User: A phenylalanine on a strand, amid charged side chains and glycine-bearing loops, marks this site on a CDGSH-type iron-binding zinc finger domain protein from unclassified Gemmatimonadota. How does an 83-residue minibinder meet it?

Target: MSKLTITIRNNGPLFIAADDVDKLQLTDHTGALIPLPTGKGISLCRCGASKRKPFCDTSHRTIGFDGTLAATSSTPSSTPSGAPAGTPSNAPAPSASPSSSGEGSSA

Starting binder: SPSYYFEAALSNIIPGGVIKLMSKSKRKKIRKHGMKYIRLRLGGMSSAASERKVLKEVKKELPDEEDVVFLILNQIDALIEAN

This is the structural model for those sequences.
């Protein structure tokens, strides 16, 4: 209910609906507030060609902006390749695995 | 009149170039959605609710034109608020 939704238009701007605009502040690079409309959504330029930056003015259509999003896949792998959440098992073998630091994949 | 708001909105934010490049069928559909927005607003529906309702239908019928239709609705609302 309180999540802010930003919708990426295909080959176009970032869209934020009217109800969500009330939940955000838009600032420039210095932190100064950029005025937002009341009761209406906004579309933010991501093509770089708008003459009304940061707001969309349809220039993305004129320049043929390719805004194809990267394919979504697994999360960035900050998790080591670990076992899935396993059943704990009592293994009384305390031998440590040797560390592996193989560099067999370069060049 | 509703027609005035739609025509004025086309003049103010979307240069005729983008609209002129669209097929007649697509322009007619966009006009239909804009007119629906105007009727909802003049009938008392809030701008947020009217926007949400119309854009839901646009996503289904004209998914590639949501960006253009949104800008038209935004300008219509500004004109309604000014009058």

Expert: That residue, target Phe15, lies against binder Leu55 on helix 3 and Phe70 on helix 4. Around them, the binder's acidic side chains meet target Arg9, Lys40 and Arg61. Every structure and outcome here is a computer prediction, with nothing measured in a lab.

User: What does I13M+L55F+L71Q do to the starting design?

Expert: It scores below the start, which remains the baseline, the best design so far. Binder Leu55 originally touches target Phe15 and binder Leu71 touches target Thr58, while Ile13, in a binder loop, has no stable partner. The variant cannot be placed reliably, so disturbed hydrophobic packing is only a guess.

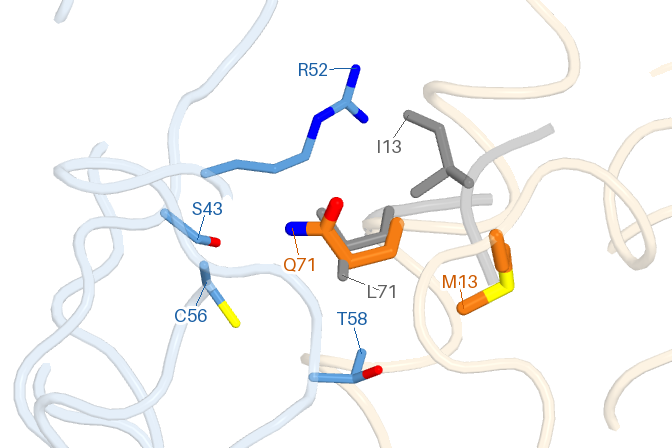
L71Q and I13M with target Ser43, Arg52, Cys56 and Thr58, showing old side chains in gray, new ones in orange and target residues in blue. Dashes in these pictures mark polar contacts in a single prediction; some don't hold up in repeat predictions, and the text doesn't count them.

User: What about K28R+A78D?

Expert: This scores far above the baseline and replaces it. On binder helix 4, Asp78 makes a salt bridge to target Lys40 that alanine cannot offer, although binder Asp67 loses its packing with target Pro13. Position 28 on helix 2 has no lasting target contact either way, so the new charge pair is the likelier cause.

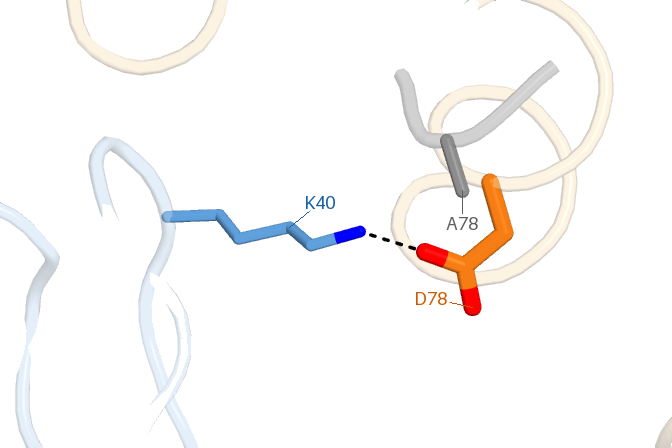
A78D with target Lys40.

User: And A48T+L71I?

Expert: It scores about level with the baseline and is not kept. On binder helix 3, Thr48 retains the backbone hydrogen bond to target Gly39, adds another and touches target Ala18. Binder Ile71 stays on target Cys56 but trades Asp57 for Thr58. Extra contacts need not make a better design.

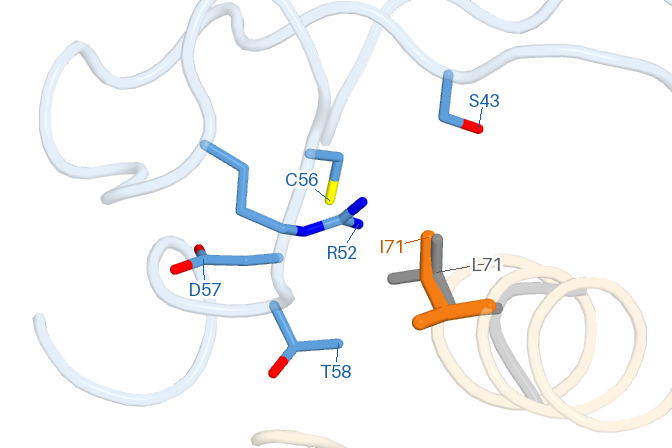
L71I with target Cys56, Asp57 and Thr58.

User: How does E66Y+F70Y fare?

Expert: The pair scores far below the baseline, with no dependable placement. On binder helix 4, it removes the charge that pairs Glu66 with target Arg9 and adds a hydroxyl to the ring lying against target Phe15, Gly41, Ile42 and Ser43. Lost attraction or crowding could be responsible.

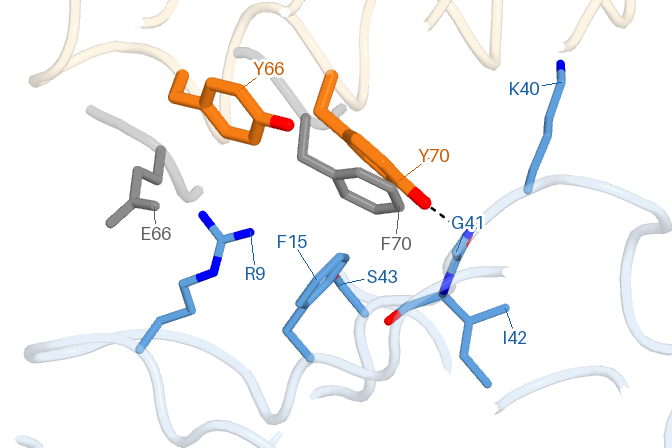
F70Y and E66Y with target Arg9, Phe15, Gly41 and Ser43.

User: What about E66Q+F70H at the same positions?

Expert: That scores above the baseline, and both mutations carry forward. Binder His70 keeps a ring against target Phe15 while hydrogen bonding to target Ser43 and the Gly41 backbone. Binder Gln66 exchanges the salt bridge with target Arg9 for a hydrogen bond, and binder Asn74 gains a bond to the target's Gly41 backbone. A compact polar ring plausibly suits this partly polar patch.

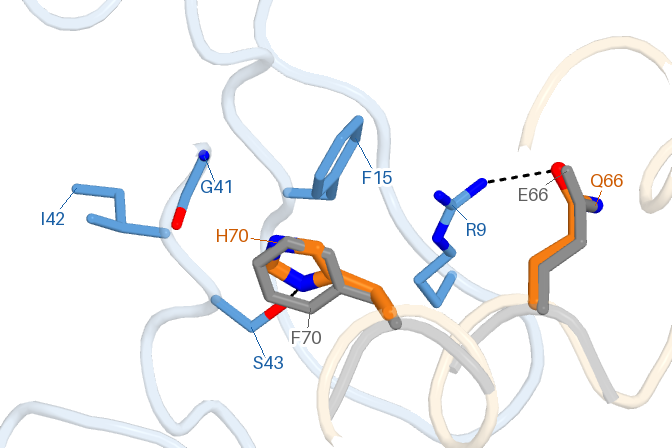
F70H and E66Q with target Arg9, Phe15, Gly41 and Ser43.

User: What happens with P15A+D78V?

Expert: It falls far below the baseline. The binder gives up a rigid loop proline resting on target Thr58, along with the carboxylate paired with target Lys40. Either loss could matter, and the variant's position is too uncertain to show new contacts.

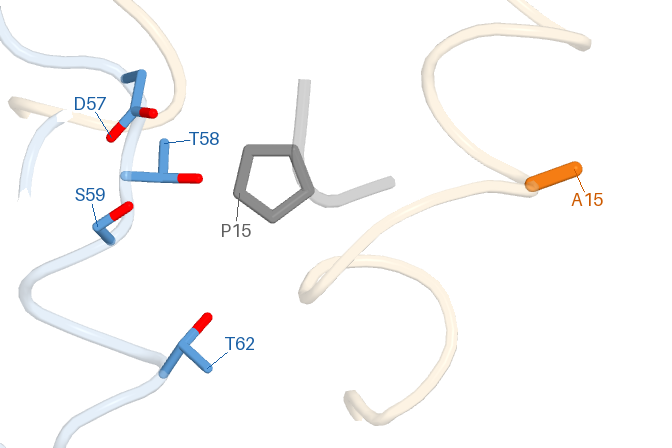
P15A, laid onto the earlier design's pose, with target Asp57, Thr58, Ser59 and Thr62.

User: And L71F+E81K?

Expert: This trial scores above the baseline and takes its place. On binder helix 4, Phe71 covers target Asp57 and Thr58, where leucine meets Cys56 and Asp57. Binder Lys81 hydrogen bonds to the backbone of target Thr38, whereas glutamate has no regular partner. The broader ring, the new bond or both may help, despite lost hydrogen bonds to target Ala18 and Arg61.

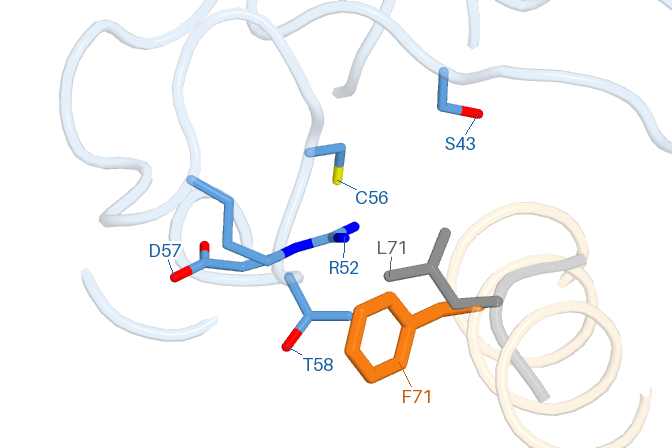
L71F with target Cys56, Asp57 and Thr58.

User: What does L55D+F71Y give?

Expert: A design that scores below the baseline. Binder Asp55 only grazes target Phe15, and a carboxylate is probably a poor substitute for leucine beside an aromatic ring. Binder Tyr71 adds contact with target Cys56, while binder His70 loses its bond to target Gly41. Neither mutation is tested alone.

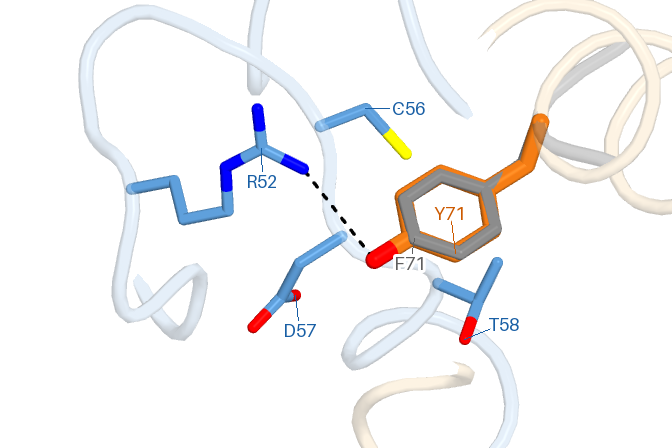
F71Y with target Arg52, Cys56, Asp57 and Thr58.

User: How about A48S+E65D+H70T?

Expert: It comes in below the baseline. Binder Ser48 preserves the contacts with target Gly39, and Asp65 in the binder loop still pairs with target Arg61. Binder Thr70 touches target Phe15 and bonds to Arg9, but lacks histidine's contacts with target Gly41, Ile42 and Ser43. Losing the ring therefore seems the main cost.

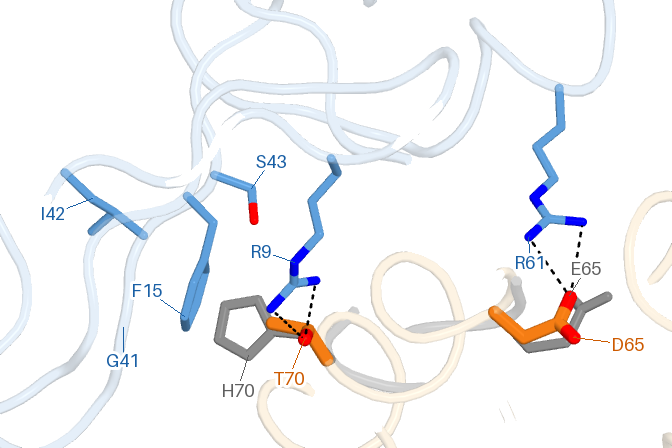
H70T and E65D with target Arg9, Phe15, Ser43 and Arg61.

User: What follows from I14V+E51D?

Expert: The result is far below the baseline. Binder loop position 14 merely brushes the target in either form. On helix 3, binder Asp51 keeps glutamate's hydrogen bond to the target's Gly41 backbone but no longer lies along target Lys40, suggesting that side chain length matters here.

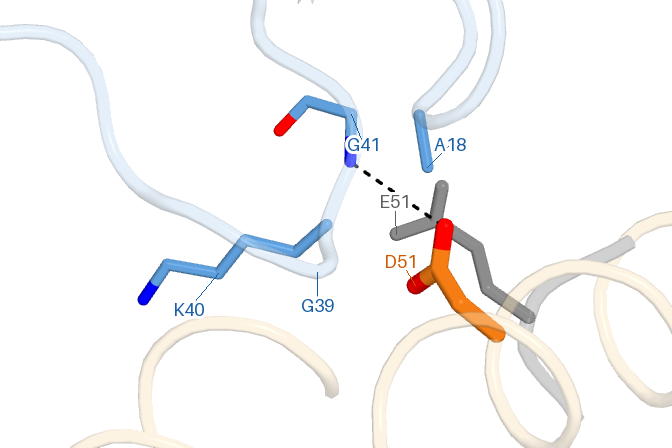
E51D with target Ala18, Gly39, Lys40 and Gly41.

User: And E65R+N74P?

Expert: It scores far below the baseline, and no trustworthy arrangement emerges. Binder Arg65 puts a positive charge where glutamate pairs with target Arg61. Binder Pro74 removes the amide that bonds to the target's Gly41 backbone and may distort helix 4 beside target Lys40. Both are plausible liabilities.

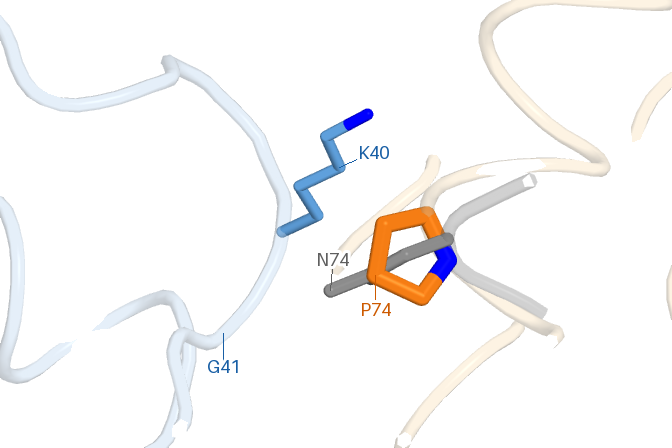
N74P, laid onto the earlier design's pose, with target Lys40 and Gly41.

User: Where does E51Y+F71L+N74S land?

Expert: Far below the baseline. It replaces binder Glu51 and Asn74, which both hold target Lys40 and Gly41, and removes the ring over target Asp57 and Thr58. The new contacts cannot be read with confidence. Leucine at binder position 71 is tolerated in earlier baselines, so suspicion leans toward the other mutations.

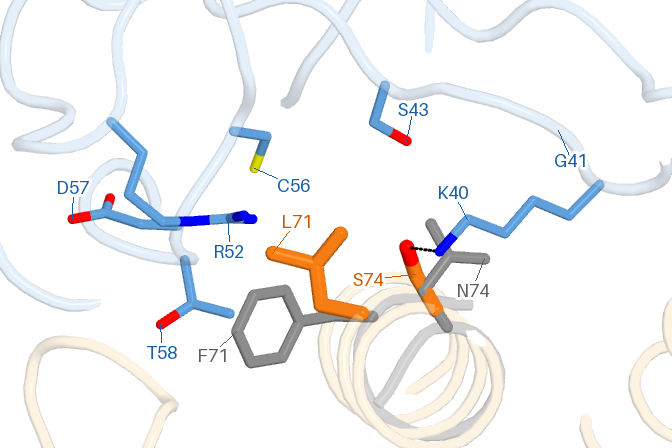
F71L and N74S with target Lys40, Gly41, Asp57 and Thr58.

User: What about E51Q+V68E?

Expert: This scores far below the baseline. Binder Gln51 keeps the contacts with target Lys40 and Gly41, and Glu68 on binder helix 4 adds a salt bridge to target Arg61, which valine simply touches. However, binder Leu55 leaves target Phe15 and binder Asp77 leaves target Lys40. The local gain may come with a shift that spoils the fit elsewhere.

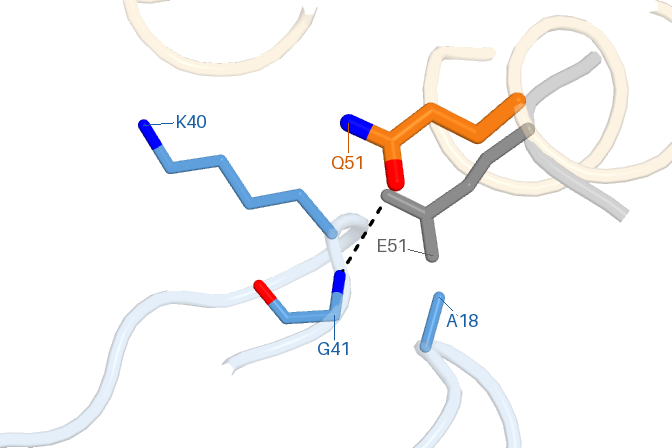
E51Q with target Ala18, Lys40 and Gly41.

User: How does L21K+Q66E+I76L do?

Expert: It scores above the baseline, and all three mutations are kept. Binder Glu66 restores the salt bridge to target Arg9 in place of glutamine's hydrogen bond. Binder positions 21, in a loop, and 76, on helix 4, have no persistent target contact before or after. The restored charge is the simplest explanation, and it hints that His70 drives the earlier gain from E66Q+F70H.

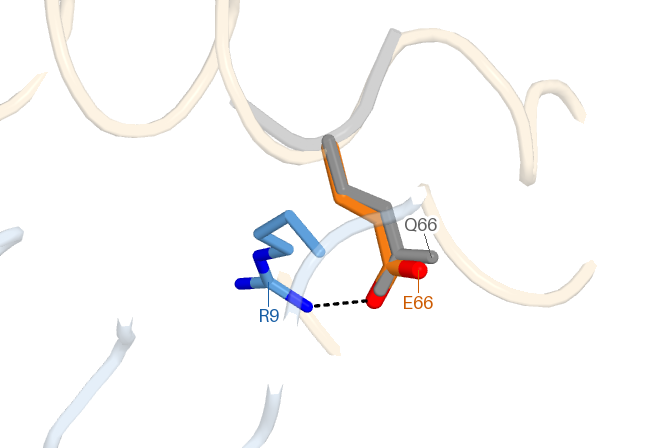
Q66E with target Arg9.

User: And E51Q+R52K?

Expert: Together they score below the baseline. Binder Gln51 still meets target Lys40 and Gly41, and binder Lys52 on helix 3 pairs with target Asp19 as arginine does. Binder Pro15 loses its backbone bond to target Thr62, but the contacts explain little. Both trials containing E51Q lose ground, so a negative charge near target Lys40 may count.

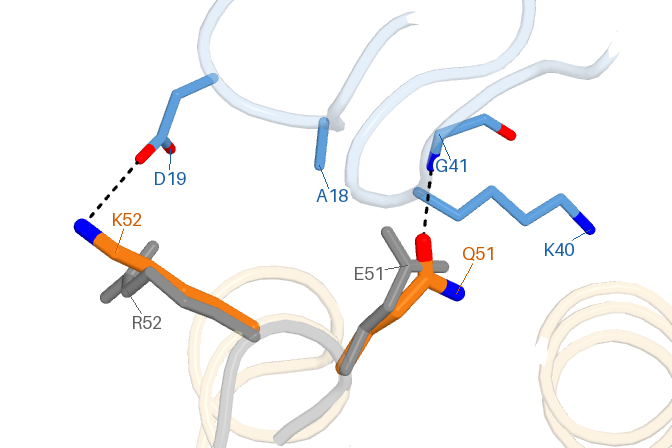
E51Q and R52K with target Ala18, Asp19, Lys40 and Gly41.

User: What does I13T+V18W+N74L do?

Expert: It drops far below the baseline. Binder Leu74 still touches target Lys40 but loses asparagine's hydrogen bonds, and binder His70 also loses its bond to target Gly41. In the binder loop, Thr13 gives up a faint contact with target Thr58, while Trp18 extends from target Arg61 onto Thr58. The lost bonds are a likely cost, though tryptophan's bulk could contribute.

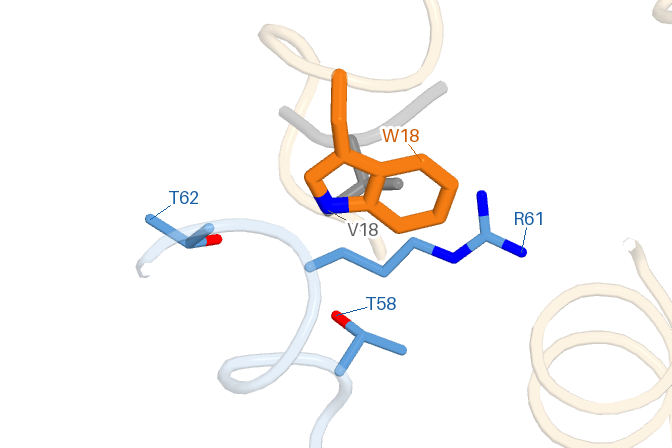
V18W with target Thr58, Arg61 and Thr62.

User: How about P15F+Q75F?

Expert: That scores far below the baseline. Binder Pro15 rests on target Ser59 and bonds through its backbone to target Thr62, while phenylalanine holds neither, and binder Val18 leaves target Arg61. Position 75 on binder helix 4 has no settled contact either way, so a change in loop shape seems the better explanation.

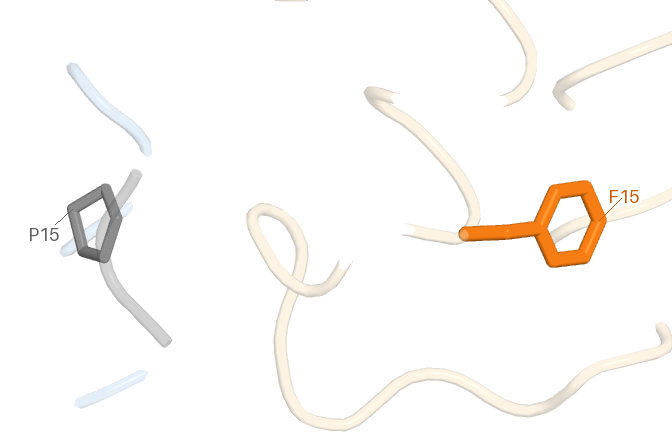
P15F, with the old binder laid onto the new pose and no target residue near enough to draw.

User: And G16L+V18L+D67G?

Expert: The variant scores far below the baseline. On helix 4, binder Gly67 only skims target Arg9, losing aspartate's hydrogen bond to target His60 and salt bridge to Arg61. In the binder loop, Leu18 stays on target Arg61, but Leu16 and Pro15 lose touch with target Thr62. Removing the aspartate probably matters, and the loop changes may too.

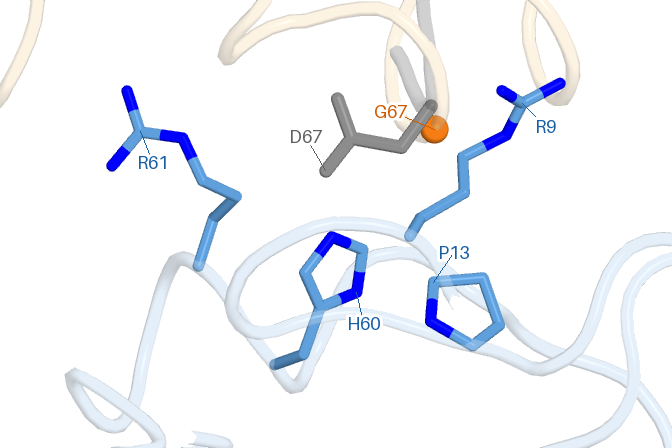
D67G with target Arg9, Pro13, His60 and Arg61.

User: Which design is best overall?

Expert: The baseline reached with L21K+Q66E+I76L, which scores far above the start and has a confidently predicted interface. With position 66 back to glutamate, its net mutations are L21K+K28R+F70H+L71F+I76L+A78D+E81K.

Final binder: SPSYYFEAALSNIIPGGVIKKMSKSKRRKIRKHGMKYIRLRLGGMSSAASERKVLKEVKKELPDEEDVVHFILNQLDDLIKAN

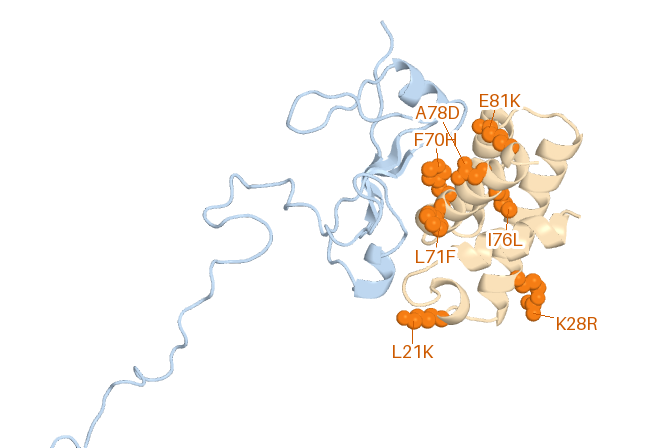
The final complex, with the target in pale blue, the binder in pale orange and side chains that differ from the start as orange spheres.

User: What does this target want from a binder?

Expert: The predictions favor acidic side chains facing its basic ones: binder Glu66 at target Arg9, binder Glu65 and Asp67 at target Arg61, and binder Glu51, Asp77 and Asp78 around target Lys40. Binder Arg52 supplies the opposite charge for target Asp19.

At target Phe15, they favor the binder's hydrophobic Leu55 and the compact polar ring of His70, with binder Phe71 covering target Asp57 and Thr58. The target's backbone from Thr38 to Gly41 takes hydrogen bonding partners, including binder Glu51, His70, Asn74 and Lys81, while binder Pro15 appears to hold its loop against target Ser59 and Thr62.

Because mutations come in groups, each preference is an inference. The predictions argue against shortening or neutralizing binder Glu51, putting an acid at 55, removing the side chain at 67, using tyrosine or threonine at 70, and replacing Pro15 or Asn74.